# Designing a minibinder for an MBL fold metallo-hydrolase

Target, an MBL fold metallo-hydrolase from Actinomycetes: MTRRLPDISAGSALTLHVAGRRIELLHPGRPAHTTGDLIAWLPEERVLFSGDLVFAGLTPLVFMGSVDGALAAVDWLESLQPDVVVPGHGPVLTATGITRVLDEHRRYYRLLLDTAQDGLSRGLTPLQAARQVDLGEFTDWADAERIVLNLHRVYADHAGRDFDVIAAFGDAVAWLGHPMHTSV

Starting binder: SHSSSDDMAVTAKRDPDGNIELYVVYKDKKYTIKLTPKDDDGKKDFDVEMSEGASIAIVVIAVLAVLN

Backbone model:
Amino acid sequence: MTRRLPDISAGSALTLHVAGRRIELLHPGRPAHTTGDLIAWLPEERVLFSGDLVFAGLTPLVFMGSVDGALAAVDWLESLQPDVVVPGHGPVLTATGITRVLDEHRRYYRLLLDTAQDGLSRGLTPLQAARQVDLGEFTDWADAERIVLNLHRVYADHAGRDFDVIAAFGDAVAWLGHPMHTSV
Amino acid sequence: SHSSSDDMAVTAKRDPDGNIELYVVYKDKKYTIKLTPKDDDGKKDFDVEMSEGASIAIVVIAVLAVLN
């Protein structure tokens, strides 16, 4: 399998020393979940607090950042080789759970990119693309309608235009067929 | 905001010496966390003191909540 090299230029924002432990606060250096993501890395304990770069068992939200950046950030987090991941949402991850969840995020982000590319080539709107995509394994994730918001992000980035909050949320409601429930 | 792990609230205050005090409310308990710069060269390296009952996880989550 050919992996695209991570397009992350990580940097240290802060270093904290507490109870004899070192905690590194790191940023990816590009938009991912948002434009200002920050994680905490405990290198001696190999514990990673990922913030919303990881959503365990819940549909990721990336309309305020970049889907390409979020995909690259997954590779970056994996490269730290954590033993424990404390996600922004969902349960703490250990052992094979880390690999499973990071792989799930990769597949979801690639689905977004592929769905958007297909939709753009066929002249579909983000909502039309969302309606025709097979969510497959992601069907049971909470807040599945977030795919509409995330596709709007990909379309906006492709067009070089601003994200239209009103259109995106209106389309997510239309896709869902009732008011949204969200834990963002 | 991404700062909320459901029921954590954090207030930050900065003094003229560059110390940062975090006042945390989490699950109806109050914690104080104090970050003291280790040197003068950009204030990116801090010693952390935490009140009784606080954990490293509370420190990390509180700091991330303020900075994210």

All structures and binding outcomes here are computed, not measured.

## Design 1

How is binding affected by swapping the starting binder's Lys38 to His, Phe46 to Trp and Leu64 to Val?

Prediction: Negatively. The starting binder remains the running best.

Phe46, on the binder's fourth strand, rests against target Leu14 and Leu16. Trp keeps the backbone hydrogen bonds to target Thr15 and His17 but loses that packing, perhaps through excess bulk. The binder shifts, and His38 only grazes target His17, though Val64 still reaches target Leu38.

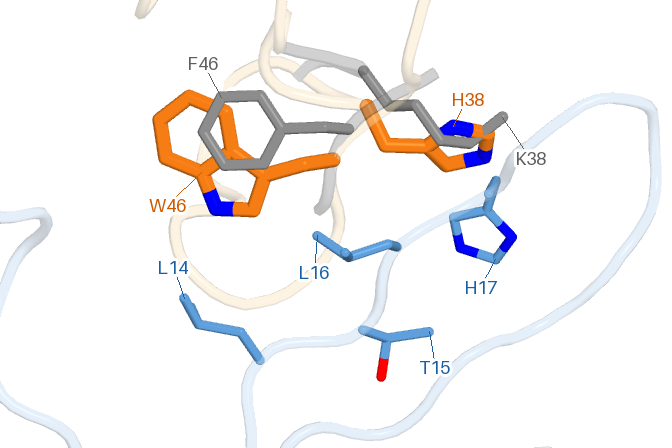
Phe46 to Trp and Lys38 to His beside target Leu14 to His17, with old side chains gray, new ones orange and target residues blue. In every panel, a dashed line is a polar contact in that particular model; a bond that most other predictions lack is treated as absent in the text.

## Design 2

Assume Ser1 to Asn, Phe46 to His and Val48 to Ile are introduced. Is binding predicted to drop?

Prediction: Yes, steeply.

No reliable bound structure emerges. Ser1 has no lasting contact to lose, whereas Phe46 and Val48 cover target Leu14, Leu16 and Val18 and pair with that strand's backbone. Polar His or larger Ile may suit this nonpolar surface poorly.

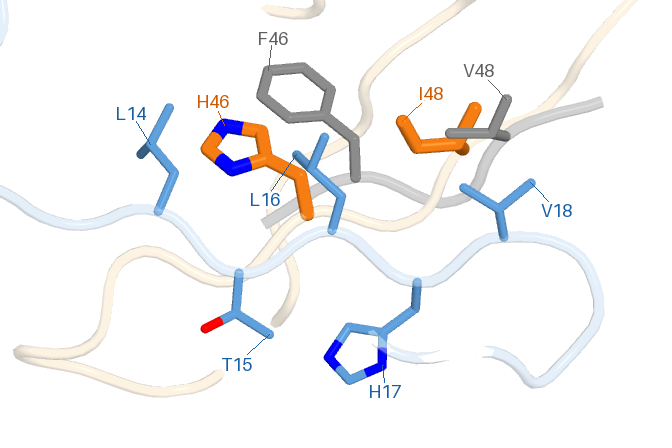
Phe46 to His and Val48 to Ile beside target Leu14 to Val18.

## Design 3

What's the binding verdict on Phe46 to Tyr with Leu67 to Phe?

Prediction: Indifferent, with no real change. Neither swap is kept.

Tyr preserves Phe's six-membered ring, its contacts with target Leu14 and Leu16, and the backbone bonds. Near the end of the binder's helix, Phe67 trades target Leu38 for Leu14, one hydrophobic partner for another.

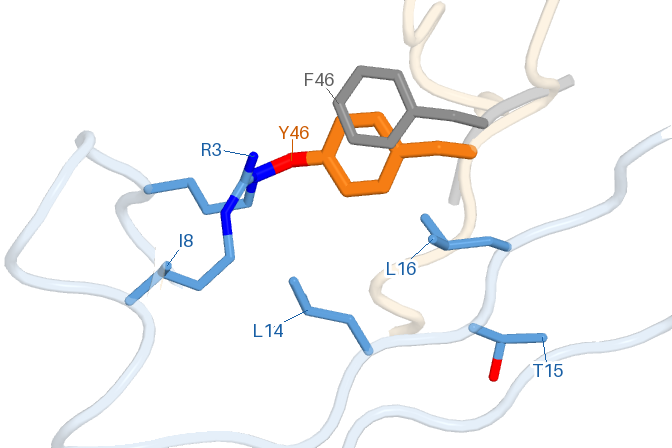
Phe46 to Tyr near target Leu14, Thr15 and Leu16.

## Design 4

Good or bad for binding: Lys43 to Glu, Val63 to Thr and Asn68 to Leu?

Prediction: Bad.

Leu68 lies against target Asp37 and Leu38 but cannot make Asn's side-chain hydrogen bond to the Leu38 backbone. Thr63 brings a hydroxyl to the nonpolar contact with target Leu16. Either could be costly, while loop position 43 stays marginal.

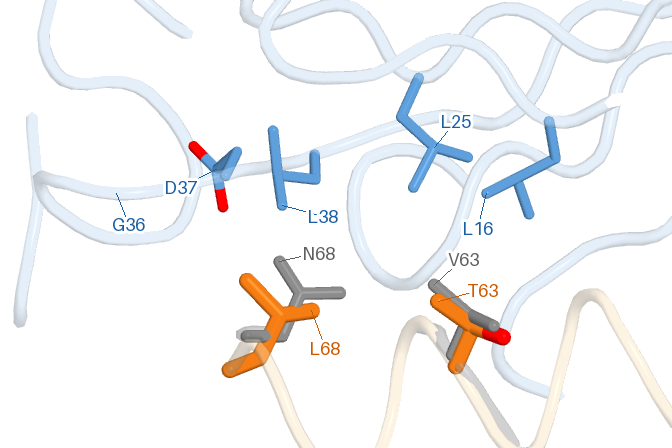
Asn68 to Leu and Val63 to Thr near target Leu16, Asp37 and Leu38.

## Design 5

Should a variant with His2 to Ser, Asp45 to Ser and Asp47 to Leu bind worse than the running best?

Prediction: No, about the same. The running best stands.

Ser45 gives up Asp's hydrogen bond to target His17 and leans on target Thr15. The binder's Asp40 now bonds to that histidine, possibly compensating. Positions 2 and 47 make little or no contact either way.

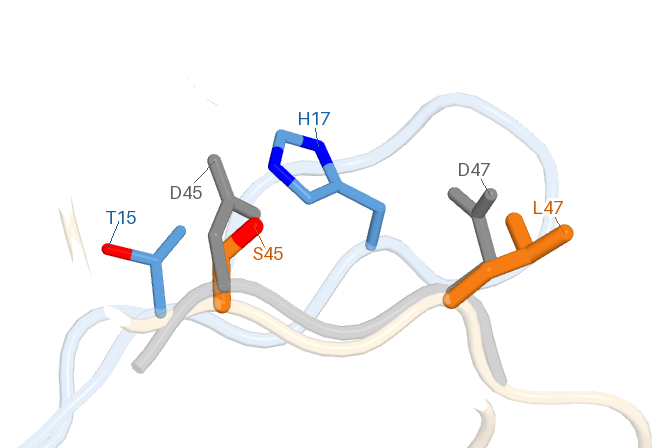
Asp45 to Ser and Asp47 to Leu beside target Thr15 and His17.

## Design 6

Do His2 to Arg, Ile56 to Leu and Ile61 to Glu make a better or a worse binder?

Prediction: Neither; it stays comparable and is not kept.

On the helix, Leu56 retains target Val18 and exchanges Arg21 for Ile23 and Leu42. This hydrophobic gain may offset charged Glu61 loosening Ile's hold on target Phe49. Arg2 merely brushes target His89.

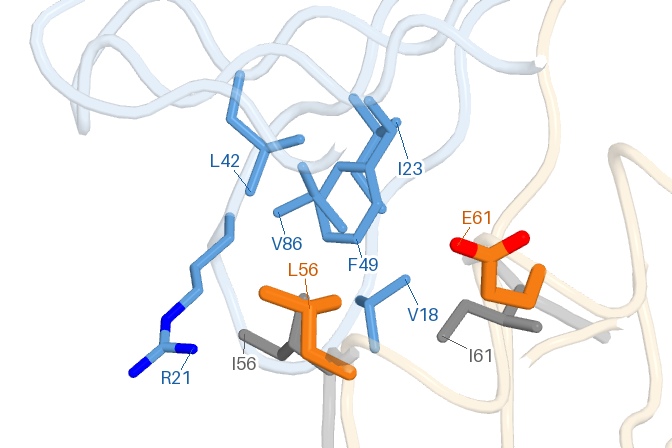
Ile56 to Leu and Ile61 to Glu near target Val18, Ile23, Leu42 and Phe49.

## Design 7

How is binding affected by Lys38 to Ala, Val48 to Leu and Ile56 to Met?

Prediction: Negatively, by a wide margin.

Ala38 and Leu48 both lose packing against target His17, although the backbone bond survives. Met56 exchanges target Arg21 for Ile23, and the binder's Met50 leaves target Val18. Val favors strands and may fit better than Leu, but no swap is isolated.

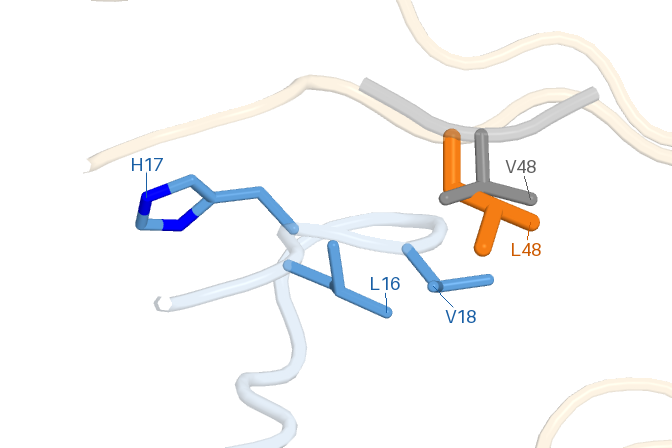
Val48 to Leu beside target Leu16, His17 and Val18.

## Design 8

Assume His2 to Tyr, Asp40 to Pro and Leu67 to Phe are introduced. Is binding predicted to drop?

Prediction: No, it rises. This becomes the running best.

The binder shifts, with Tyr2 skimming target Gly88, Phe67 moving from target Leu38 to Leu14, and Lys38 leaving target His17. Pro40 makes no lasting contact but might stiffen its loop. These contacts do not clearly explain the gain.

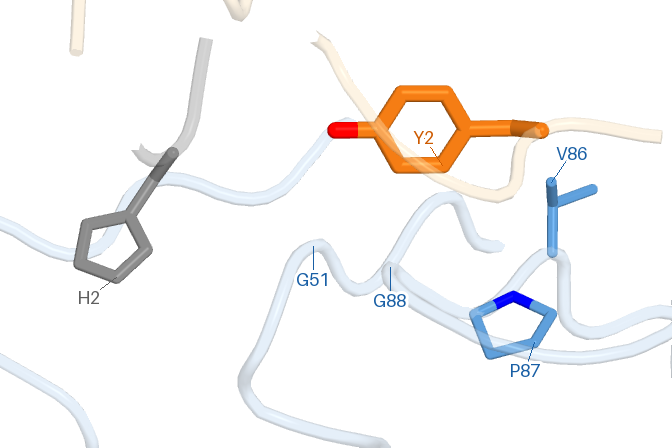
His2 to Tyr near target Gly51 and Val86 to Gly88, with the old binder laid onto the new pose.

## Design 9

What's the binding verdict on Pro16 to Lys, Lys44 to Arg and Ala57 to Thr?

Prediction: Indifferent. The running best remains Design 8.

The binder's position 16 stays off the interface. Position 44 bonds to target Thr15 through its backbone, which Arg does equally well, and Thr57 keeps Ala's contact with target Phe49.

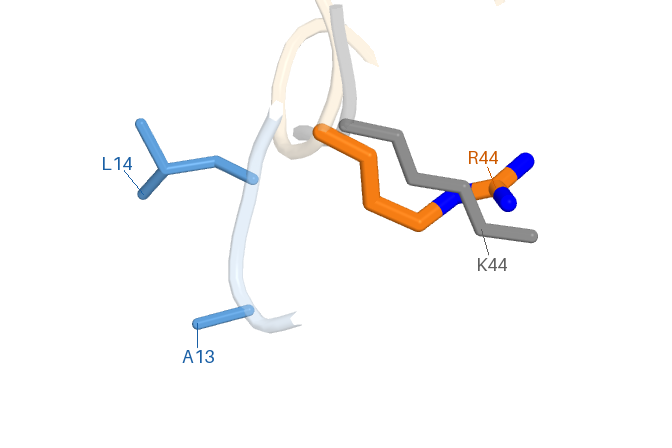
Lys44 to Arg near target Ala13 and Leu14.

## Design 10

Good or bad for binding: Ser5 to Arg, Asp47 to Asn and Met50 to Pro?

Prediction: Good. All three swaps enter the running best.

The swapped residues change little directly: Arg5 grazes target Gly88, Asn47 still skims target His17, and Pro50 keeps target Val18. However, Tyr2 now settles against target Phe49 and Gly51 and hydrogen bonds to the Gly51 backbone. That anchoring may explain the gain, though which swap enables it is unclear.

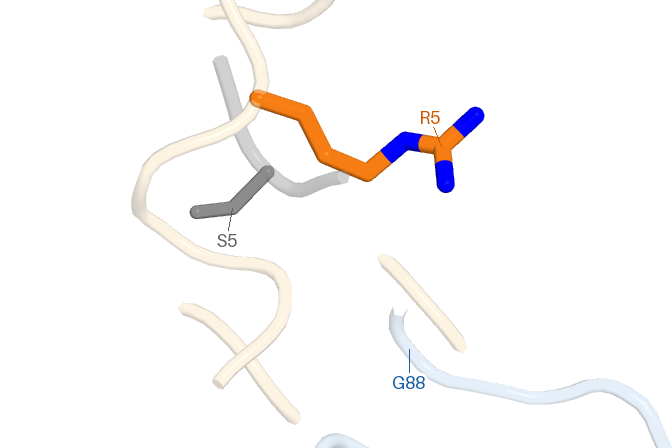
Ser5 to Arg near target Gly88.

## Design 11

Should a variant with Ser1 to Tyr, Val59 to Trp and Leu64 to Tyr bind worse than the running best?

Prediction: Yes, far worse.

The complex cannot be modelled reliably. In the running best, Leu64 nestles against target Leu38, Ile39 and Ala40, while Ser1 and Val59 sit at the interface's fringe. Three large rings may crowd the contact or disturb the helix.

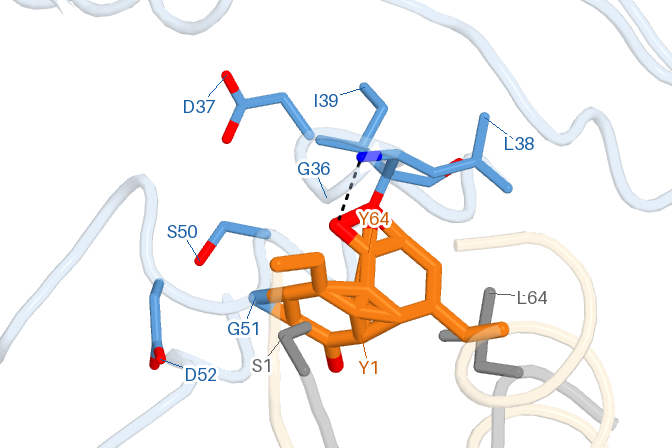
Leu64 to Tyr and Ser1 to Tyr near target Gly36 to Ile39 and Ser50 to Asp52.

## Design 12

Do Asp45 to Ser, Phe46 to Thr and Val48 to Ser make a better or a worse binder?

Prediction: A much worse binder.

No dependable binding arrangement appears. Ser45 is tolerated in Design 5, so suspicion falls on positions 46 and 48. Small polar side chains there would strip the hydrophobic cover from target Leu14, Leu16 and Val18.

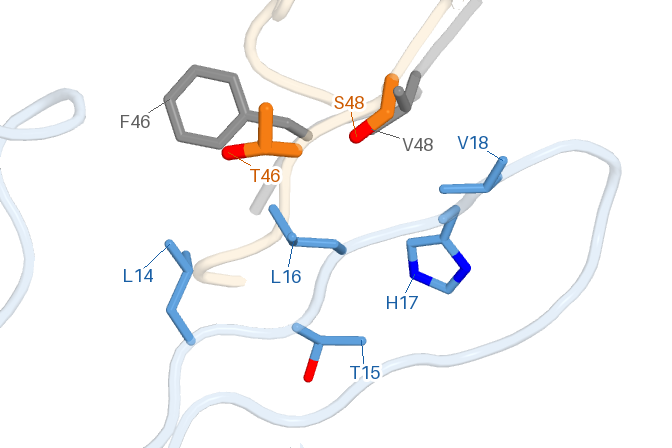
Phe46 to Thr and Val48 to Ser beside target Leu14 to Val18.

## Design 13

How is binding affected by Phe46 to Val with Val63 to Ala?

Prediction: Negatively.

Val46 keeps the backbone bonds and still meets target Leu14 and Leu16, but Ala63 hardly reaches Leu16. The binder shifts, Phe67 gains target Leu25, and Tyr2 loses target Phe49 and Gly51. Shrinking side chains here seems to unsettle a distant anchor.

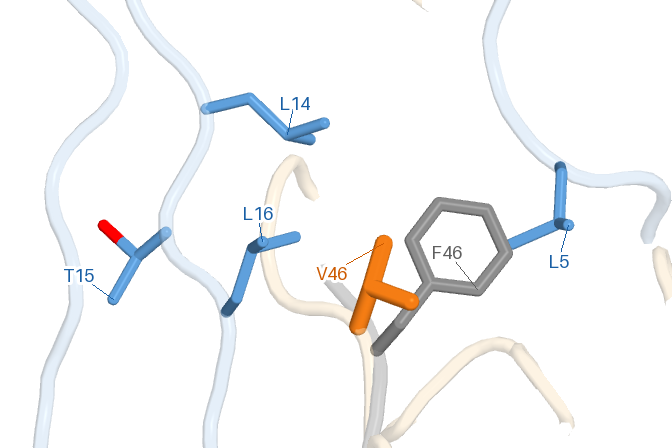
Phe46 to Val near target Leu5, Leu14, Thr15 and Leu16.

## Design 14

Assume Lys38 to Tyr, Leu64 to Arg and Phe67 to Ala are introduced. Is binding predicted to drop?

Prediction: Yes, sharply.

Tyr38 maintains contact with target His17. Arg64 hydrogen bonds to the backbone of target Leu38 but abandons Ile39 and Ala40, and Ala67 trades target Leu14 for Leu5. Tyr2 and Ile61 both lose target Phe49. The new polar bond apparently cannot repay the lost hydrophobic packing.

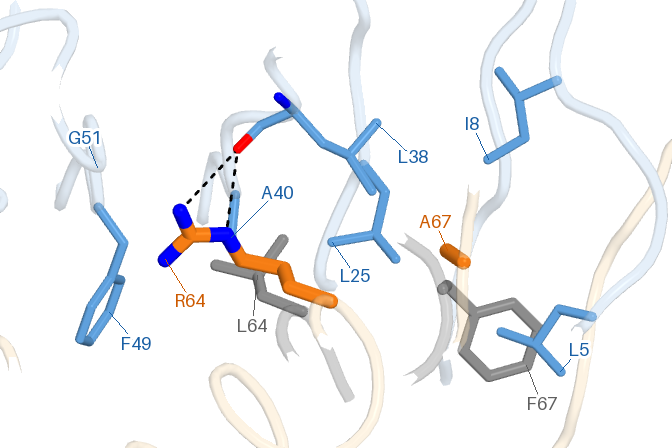
Leu64 to Arg and Phe67 to Ala near target Leu5, Leu25, Leu38 and Ala40.

## Design 15

What's the binding verdict on Lys38 to Glu with Phe46 to His?

Prediction: Unfavorable, with weaker binding.

Glu38 all but leaves target His17. His46 retains Phe's contacts, and Tyr2 and Ser3 even add bonds to the target's backbone. Contacts alone therefore explain little; burying a more polar ring against target Leu14 and Leu16 may be the cost.

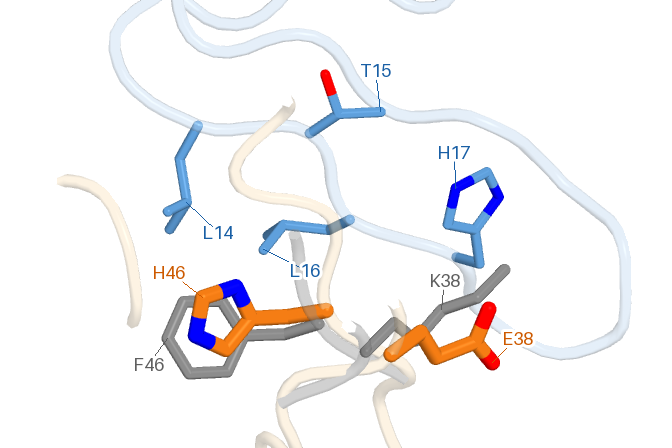
Phe46 to His and Lys38 to Glu beside target Leu14 to His17.

## Design 16

Good or bad for binding: Thr11 to Asp with Val63 to Ala?

Prediction: Good. This is the new running best.

Asp11, on the binder's first strand, has no lasting target contact. Ala63 only brushes target Leu16 and Leu25, but Phe67 gains Leu25, perhaps using the freed space. Design 13 shares this Ala, which suggests its loss comes from Val46. Credit here cannot be divided between the two swaps.

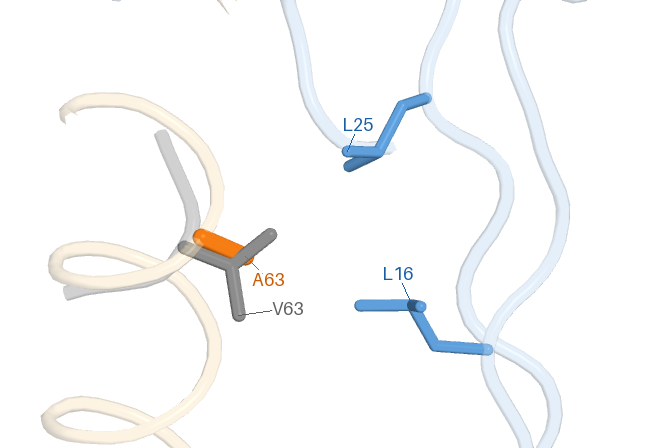
Val63 to Ala near target Leu16 and Leu25.

## Design 17

Should a variant with Ala57 to Gln, Val60 to Ala and Phe67 to Ala bind worse than the running best?

Prediction: Yes, worse.

Gln57 still meets target Phe49, and Ala60 still meets target Ile23 and Phe49. Ala67, however, loses target Leu14 and scarcely reaches Leu25, while Tyr2 loses its bonds to target Ser50 and Gly51. A leaner helix face probably seats the binder less well.

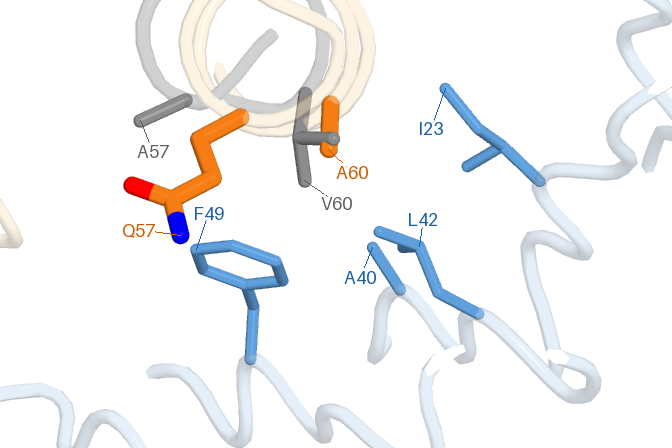
Val60 to Ala and Ala57 to Gln near target Ile23, Ala40, Leu42 and Phe49.

## Design 18

Do Tyr2 to Trp, Asp45 to Tyr and Val60 to Tyr make a better or a worse binder?

Prediction: A far worse binder.

No trustworthy complex results. Trp lacks the hydroxyl of Tyr2, a residue that bonds to the backbone of target Ser50, Gly51 and Val86. Tyr45 replaces an acidic partner of target His17, and Tyr60 may overfill the space by target Ile23 and Phe49. Any of these could contribute.

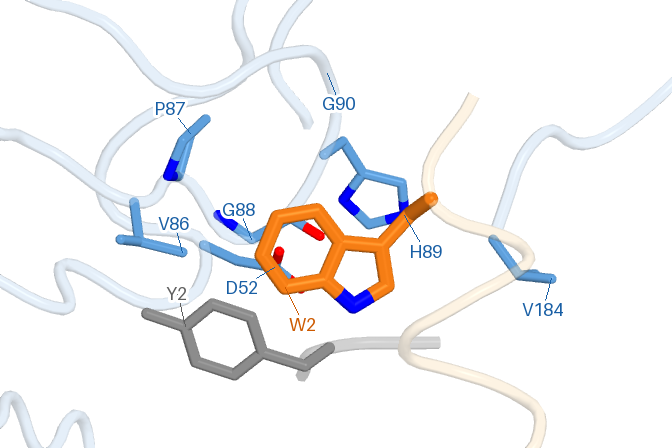
Tyr2 to Trp near target Val86 to Gly90, with the variant laid onto the earlier design's pose.

## What this target wants from a binder

The overall best is Design 16, confidently modelled and predicted to bind far better than the starting binder: SYSSRDDMAVDAKRDPDGNIELYVVYKDKKYTIKLTPKDPDGKKDFNVEPSEGASIAIVVIAALAVFN

It accumulates the swaps from Designs 8, 10 and 16.

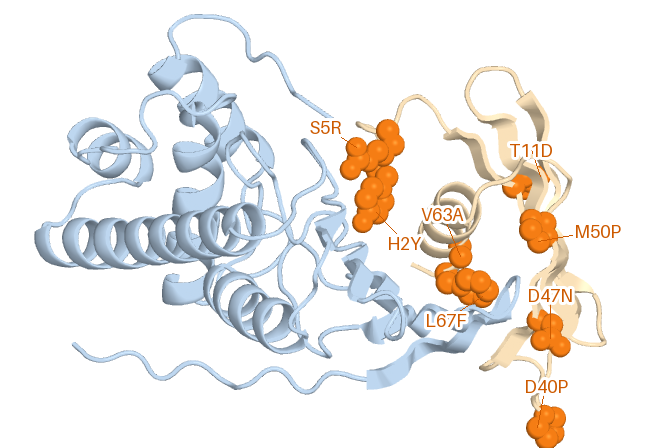
The final complex, with the target pale blue, the binder pale orange and side chains that differ from the start as orange spheres.

The predictions favor a binder strand whose positions 44, 46 and 48 pair with the backbone of target Thr15 and His17. They favor Phe or Tyr at 46 and Val at 48, covering target Leu16 and its neighbors. Lys38 and Asp45 also engage target His17, though Asp45 appears replaceable.

On the helix, they favor moderately sized hydrophobic residues: Ile or Leu at 56, Val60 against target Ile23 and Phe49, and Leu64 against target Leu38 to Ala40. Small Ala63 goes well with Phe67, which reaches target Leu14 and Leu25. At the N-terminus, Tyr2 supplies both a ring and hydrogen bonding between the target's Ser50 and Val86 regions.

The predictions disfavor designs with Trp, His, Thr or Val at 46, replacements for Val48 or Leu64, large rings at 59 or 60, Ala at 67, or a dislodged Tyr2. Because swaps always come in groups, these preferences for single positions remain inferences.